User: The target is an HTH gntR-type domain-containing protein from Actinomycetes: MQVDDTRPIWVQLVEEFRRRIVTGQWAPESRVPSVRELAQEAGVNPNTVQRALTELDRTGLTATERTAGRFVAAGAGTVEAIRRELAMGAARAYRDDAAAVGLNLDQAVDLLTECWPGAHGAGAGDHDDNQDDSDEH

The starting minibinder is: PKSLKEEYKEIREEIKEKVYEIFKEIGEEIYAEGGKAGISMKTLNKMENELFSIYFDIMDALD

Backbone model:
Amino acid sequence: MQVDDTRPIWVQLVEEFRRRIVTGQWAPESRVPSVRELAQEAGVNPNTVQRALTELDRTGLTATERTAGRFVAAGAGTVEAIRRELAMGAARAYRDDAAAVGLNLDQAVDLLTECWPGAHGAGAGDHDDNQDDSDEH
Amino acid sequence: PKSLKEEYKEIREEIKEKVYEIFKEIGEEIYAEGGKAGISMKTLNKMENELFSIYFDIMDALD
């Protein structure tokens, strides 16, 4: 992972760790890597990693068990809420950037659809709704 | 009724929670007021690291 000096480093770590939980890179009830391992991976001070992990503990995403270490504790509802929060942040950033270059909503949506992975031959419907993808029934 | 050991443990956990909240608030003020004062993000990150080094020492002492 990469962190930069333009924002608080511990905040960037919290964002990355939340993303790992949401995507399942850190599976439910799995063991979270140690502070030392994460600090080496990120190239940051171990105290910064500990600060970020403390925040995850306090927000219920991880839990520490005294002799066993730290584990993913987020339930499915919490994971879904975080997923929506992260996605909404990205959507707002895209909206602002698209508007800044003069796109309206329809143009921004069309561009997003065009660049979506798998759009070039996937069975996903387009806005005409005449797709015959059988896995949709 | 609770034993004295159970009461002591509950008080210790309550203190730990209060200490965390105090340190979190101080950390938030460091970034907010330091940003207004034009202090670099590198310096603010270092200050927050030093703040939480003290916090972790306190947590170790409470265990």
């Amino acid at each position: 992972m990469q962190v930069d000096d333009t924002r608080p480093i511990w905040v960037q770590l919290v964002e990355e760790f939340r993303r790992r939980i949401v995507t399942g890179q850190w599976a439910p009830e799995s063991r979270v890597p140690s502070v030392r391992e994460l600090a080496q991976e990120a190239g940051v001070n171990p105290n910064t990693v500990q600060r970020a992990l403390t925040e995850l503990d306090r927000t219920g995403l991880t839990a520490t068990e005294r002799t066993a270490g730290r584990f993913v504790a987020a339930g499915a509802g919490t994971v879904e809420a975080i997923r929506r929060e992260l996605a909404m942040g990205a959507a707002r950033a895209y909206r602002d950037d698209a508007a800044a270059v003069g796109l309206n909503l329809d143009q921004a949506v069309d561009l997003l659809t065009e660049c979506w992975p798998g759009a070039h031959g996937a069975g996903a419907g387009d806005h005409d709704d005449n797709q015959d993808d059988s896995d949709e029934h | 009724p609770k034993s004295l050991k159970e009461e002591y443990k509950e008080i210790r956990e309550e203190i730990k929670e209060k200490v965390y909240e105090i340190f979190k608030e101080i950390g938030e003020e460091i970034y907010a007021e330091g940003g207004k004062a034009g202090i670099s993000m590198k310096t603010l990150n270092k200050m927050e690291n030093e703040l939480f080094s003290i916090y972790f020492d306190i947590m170790d002492a409470l265990d």

Where do they meet?

Advisor: The site spans the target's D5 to W10 and N45 to R58. From binder helix 1, Y20 hydrogen-bonds to target R51 and E55, K24 pairs with E55, and Y31 rests on P8 and W10. From helix 2, M41 covers the target's D5 to P8 loop, N45 holds I9, and E48, F52 and F56 gather around R51. All structures and outcomes here are computed predictions for the interface, not measurements.

User: What does P1->G/N49->S do to the binder?

Advisor: It gives a better predicted binder, which becomes the current lead. Position 1 makes no lasting contact, while S49 hydrogen-bonds to target N45 instead of T48. Binder E17 and E21 gain salt bridges to target R58 as K24 loses its own to E55. Neither edit can be credited alone.

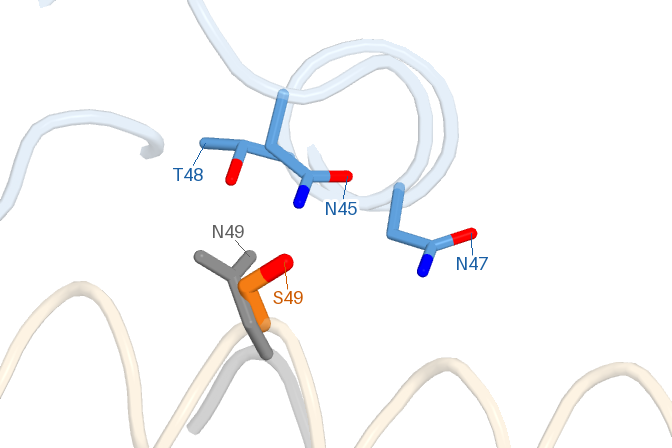
N49->S beside target N45, N47 and T48, with the old side chain gray, the new one orange and the target blue. Dashes in these pictures mark polar contacts in a single prediction; the text counts only contacts that most of the models share.

User: And E17->A/E21->Y/F56->V?

Advisor: Predicted binding is far weaker. The edits remove both acids paired with target R58 and the ring against Q50 and R51. No reliable pose emerges, so the losses are hard to separate.

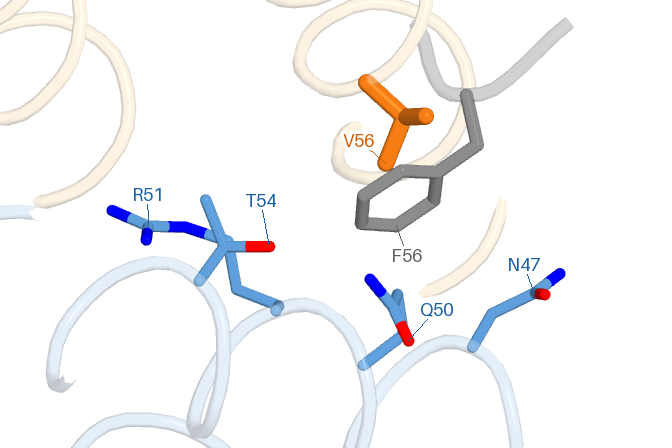
F56->V near target Q50 and R51.

User: What about M41->I alone?

Advisor: This is a poorer predicted binder, with no dependable placement. Methionine lies along target D5, T6, R7 and P8, and the shorter, branched isoleucine may be unable to follow that loop.

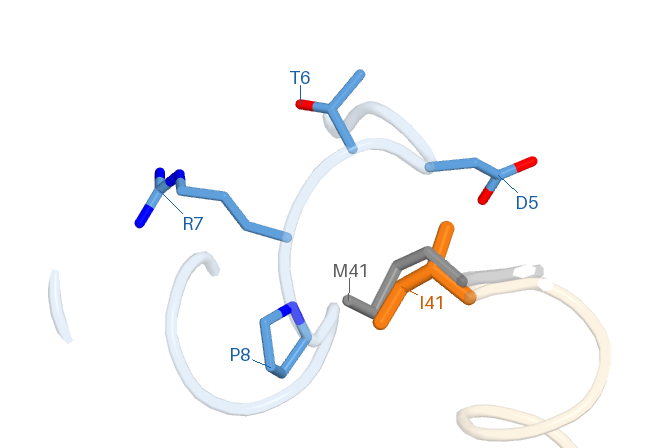
M41->I at the target's D5 to P8 loop.

User: How does K18->E/E21->N/E28->D fare?

Advisor: It is predicted to bind more tightly and becomes the current lead. Position 18 stays off the interface, N21 only grazes target R58 where E21 made a salt bridge, and D28 brushes W10. These contacts do not explain the gain.

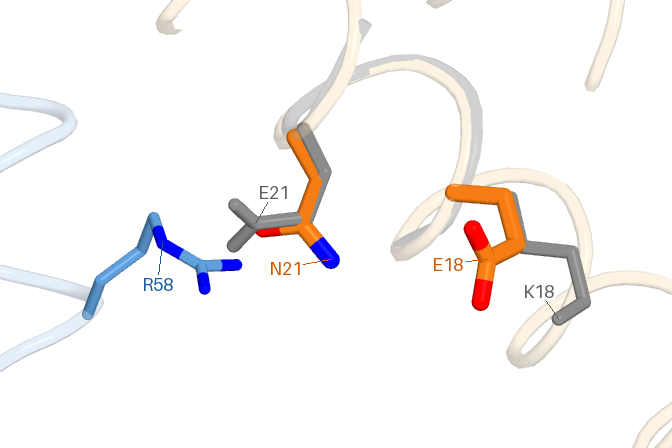
E21->N and K18->E, shown with target R58.

User: And N21->A/N45->H/S49->A?

Advisor: The model predicts weaker binding. Binder H45 hydrogen-bonds to target D5 and touches P8 and I9, but gives up asparagine's bond to the I9 backbone. A49 touches target N45 without serine's hydrogen bond, and A21 leaves R58. Binder Y31 also loses W10, and M41 loses P8. The lost hydrogen bonds and packing may both matter.

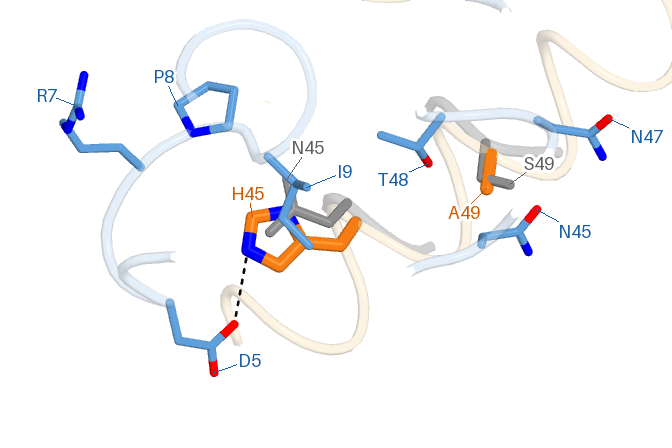
N45->H and S49->A near target D5, P8, I9 and N45.

User: What happens with Y20->F/Y31->D?

Advisor: The result is a far poorer predicted binder, and its pose is uncertain. Phenylalanine lacks the hydroxyl that Y20 offers target E55, while aspartate replaces the ring on P8 and W10 with a small charged group. Either could be responsible.

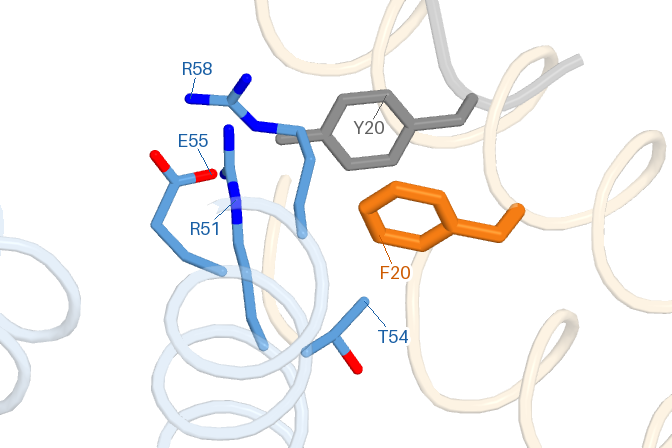
Y20->F among target R51, T54, E55 and R58.

User: And Y31->L by itself?

Advisor: It is predicted to bind more weakly. Leucine keeps target P8 but loses W10, suggesting that an aromatic ring spans the pair better. Packing on target R51 also passes from binder E48 to Y20.

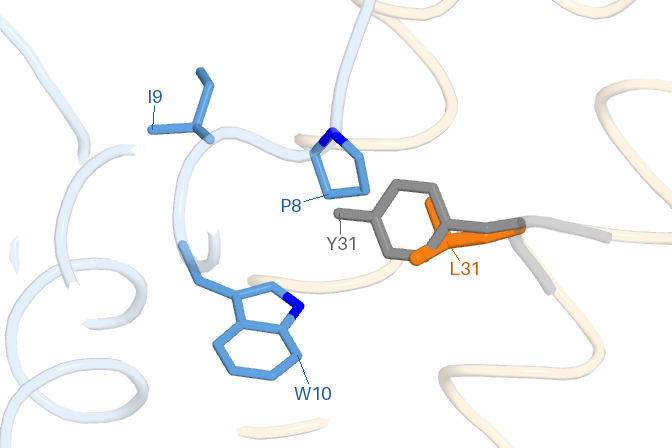
Y31->L beside target P8 and W10.

User: What does F56->L do?

Advisor: Leucine makes a poorer predicted binder. It retains target Q50 but not R51, even as binder F52 picks up Q50 and T54. A broad aromatic face probably suits the arginine better.

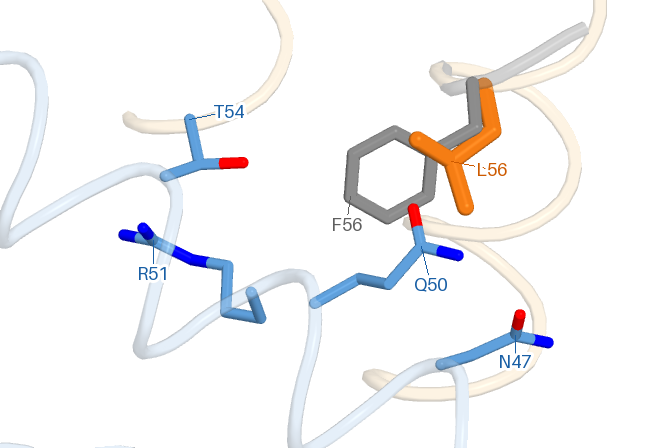
F56->L near target Q50, R51 and T54.

User: How about N45->V/F52->Y?

Advisor: Binding is predicted to be much weaker, and the complex cannot be placed with confidence. Valine's side chain cannot hydrogen-bond to the target's I9 backbone, and tyrosine adds a hydroxyl to the ring against R51. Their effects are not separated.

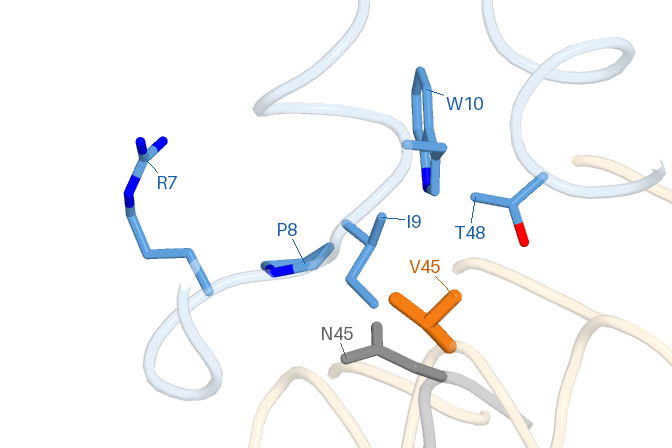
N45->V laid onto the earlier pose, near target P8, I9 and W10.

User: And N21->E/Y31->E/A32->E?

Advisor: That step yields a poorer predicted binder. E21 restores the salt bridge to target R58, and E32 makes no lasting contact. E31 touches P8 and hydrogen-bonds to W10 but no longer packs against it. As with leucine, losing the ring may be the cost.

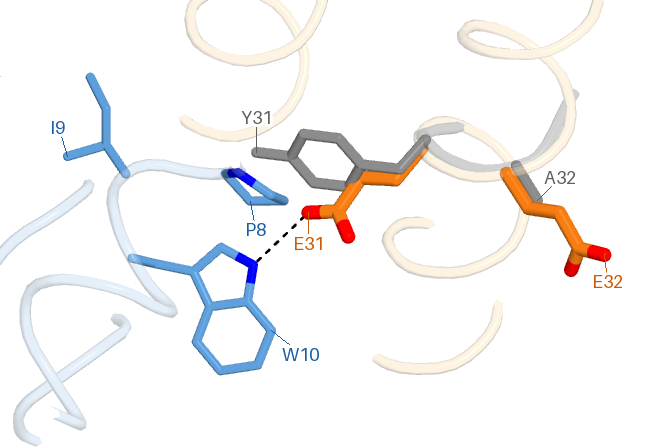
Y31->E and A32->E near target P8 and W10.

User: What comes of Y20->E/D28->K/F52->L?

Advisor: Predicted binding weakens sharply, leaving no trustworthy pose. The binder loses rings against target T54, R58 and R51, and reverses a charge near W10. E20 might also repel target E55, though no single cause is isolated.

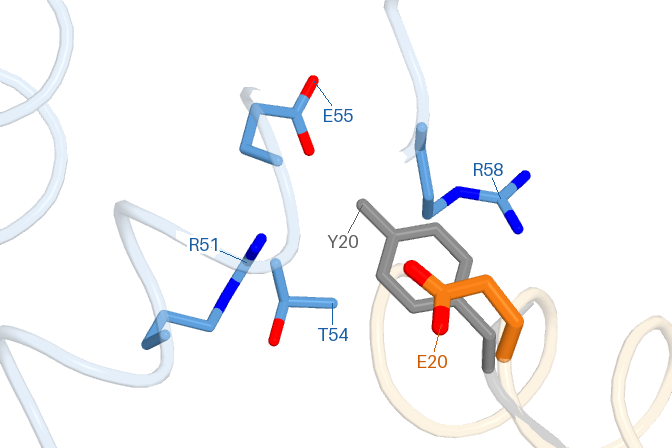
Y20->E laid onto the earlier pose, with target T54, E55 and R58.

User: And N21->R/F56->T?

Advisor: It is a much poorer predicted binder, without a settled pose. Arginine brings positive charge near target R58, and threonine offers little surface to Q50 and R51. Both are plausible penalties.

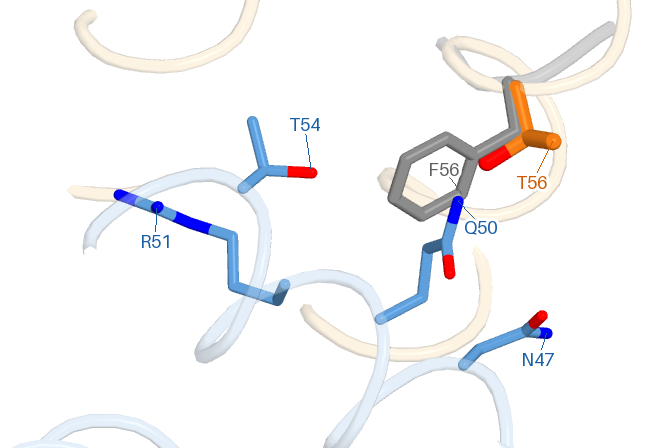
F56->T near target Q50 and R51.

User: What about E48->Y?

Advisor: This design is predicted to bind far more tightly and becomes the current lead. Glutamate packs on target W10 and R51 and forms a salt bridge with R51. Tyrosine packs on both and hydrogen-bonds to both, which appears to outweigh the lost charge pairing. Binder K42 and N45 also gain contacts with target D5, while Y20 leaves T54.

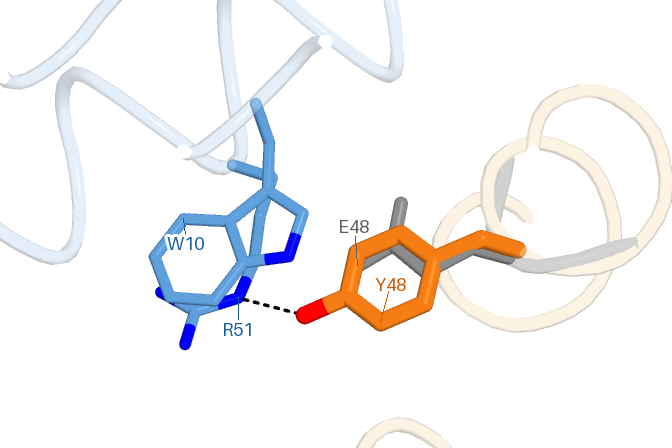
E48->Y beside target W10 and R51.

User: How does Y20->S/Y31->D do?

Advisor: The prediction is for far weaker binding, with no convincing pose. Small polar side chains replace the rings on target R58 and on P8 and W10. Binder Y48 apparently cannot compensate.

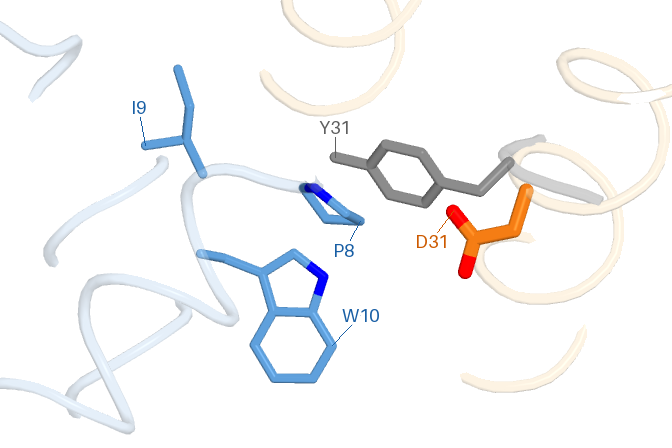
Y31->D laid onto the earlier pose, beside target P8 and W10.

User: And K24->Y/Y31->L/F56->H?

Advisor: Together they make a far poorer predicted binder, and the pose shifts. Y24 reaches target N47, Q50 and R51, where lysine only skimmed R51. H56 trades packing on Q50 and R51 for a hydrogen bond to N47, and L31 keeps only P8. Binder D28 gains a salt bridge to R51, but E17 and Y20 lose R58, and Y48 loses its bond to W10. The new contacts seem a poor exchange.

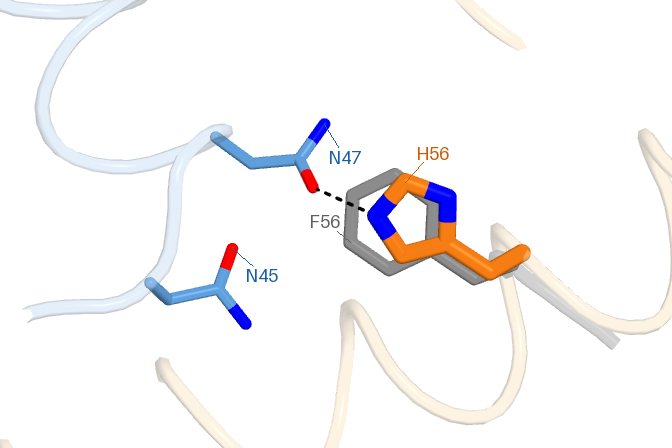
F56->H near target N45 and N47, with the old binder laid onto the new pose.

User: What does Y48->T do?

Advisor: Threonine is predicted to bind much more weakly. It loses target W10 and scarcely reaches R51, and binder K42 and N45 lose D5. A hydroxyl apparently needs the ring's reach and surface to be useful here.

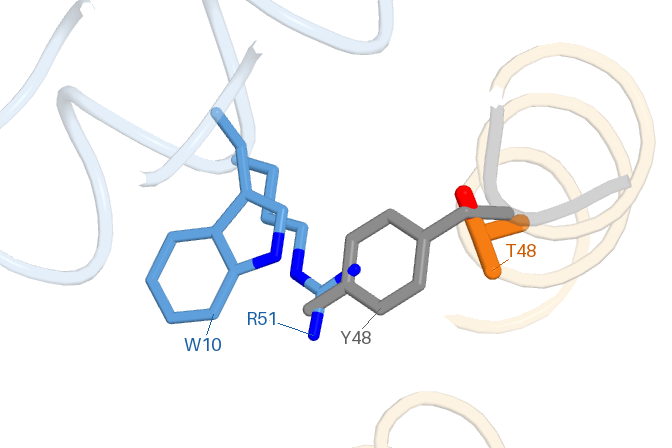
Y48->T beside target W10 and R51.

User: And M41->L?

Advisor: Leucine gives a far poorer predicted binder that lacks a reliable pose. Like isoleucine, it is hydrophobic but branched, suggesting that the target's D5 to P8 loop prefers methionine's long, flexible chain.

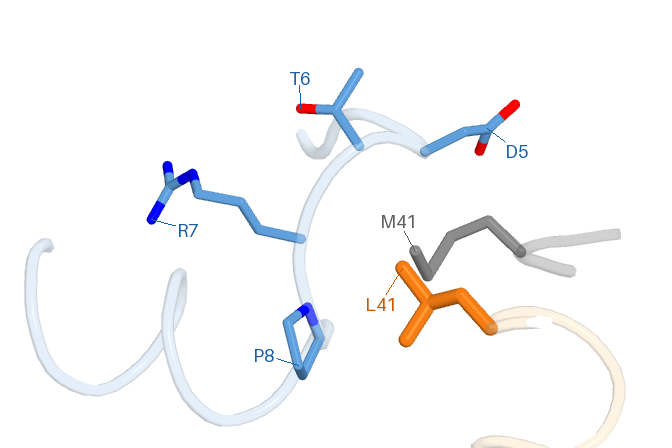
M41->L at target D5, T6, R7 and P8.

User: Which design is best overall, and what does this target want?

Advisor: The best carries P1->G/K18->E/E21->N/E28->D/E48->Y/N49->S and is predicted to bind far more tightly than the start, with a confidently modelled interface: GKSLKEEYKEIREEIKEEVYNIFKEIGDEIYAEGGKAGISMKTLNKMYSELFSIYFDIMDALD

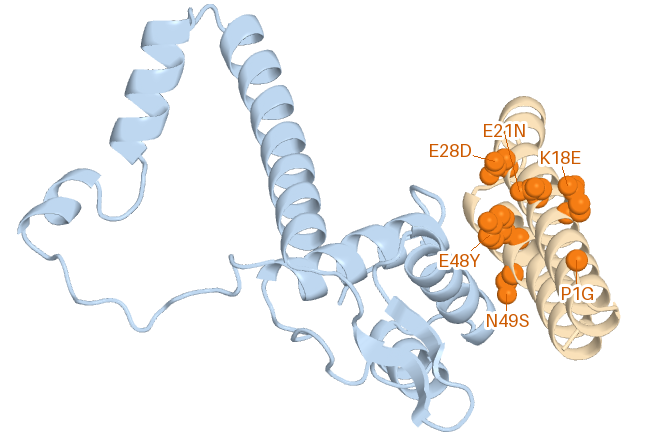
The final complex, with the target pale blue, the binder pale orange and side chains that differ from the start as orange spheres.

The predictions favor tyrosine at binder position 48 to bridge target W10 and R51, methionine at 41 along the D5 to P8 loop, tyrosine at 31 across P8 and W10, and phenylalanine at 56 against Q50 and R51. Single edits support each choice.

With less certainty, since they change only alongside other edits, the predictions favor keeping binder E17 and Y20 on target R58, F52 on R51, N45 bonded to D5 and the I9 backbone, and S49 bonded to target N45. They disfavor branched replacements for M41, smaller side chains in place of the interface rings, and trading aromatic packing for an extra hydrogen bond or salt bridge.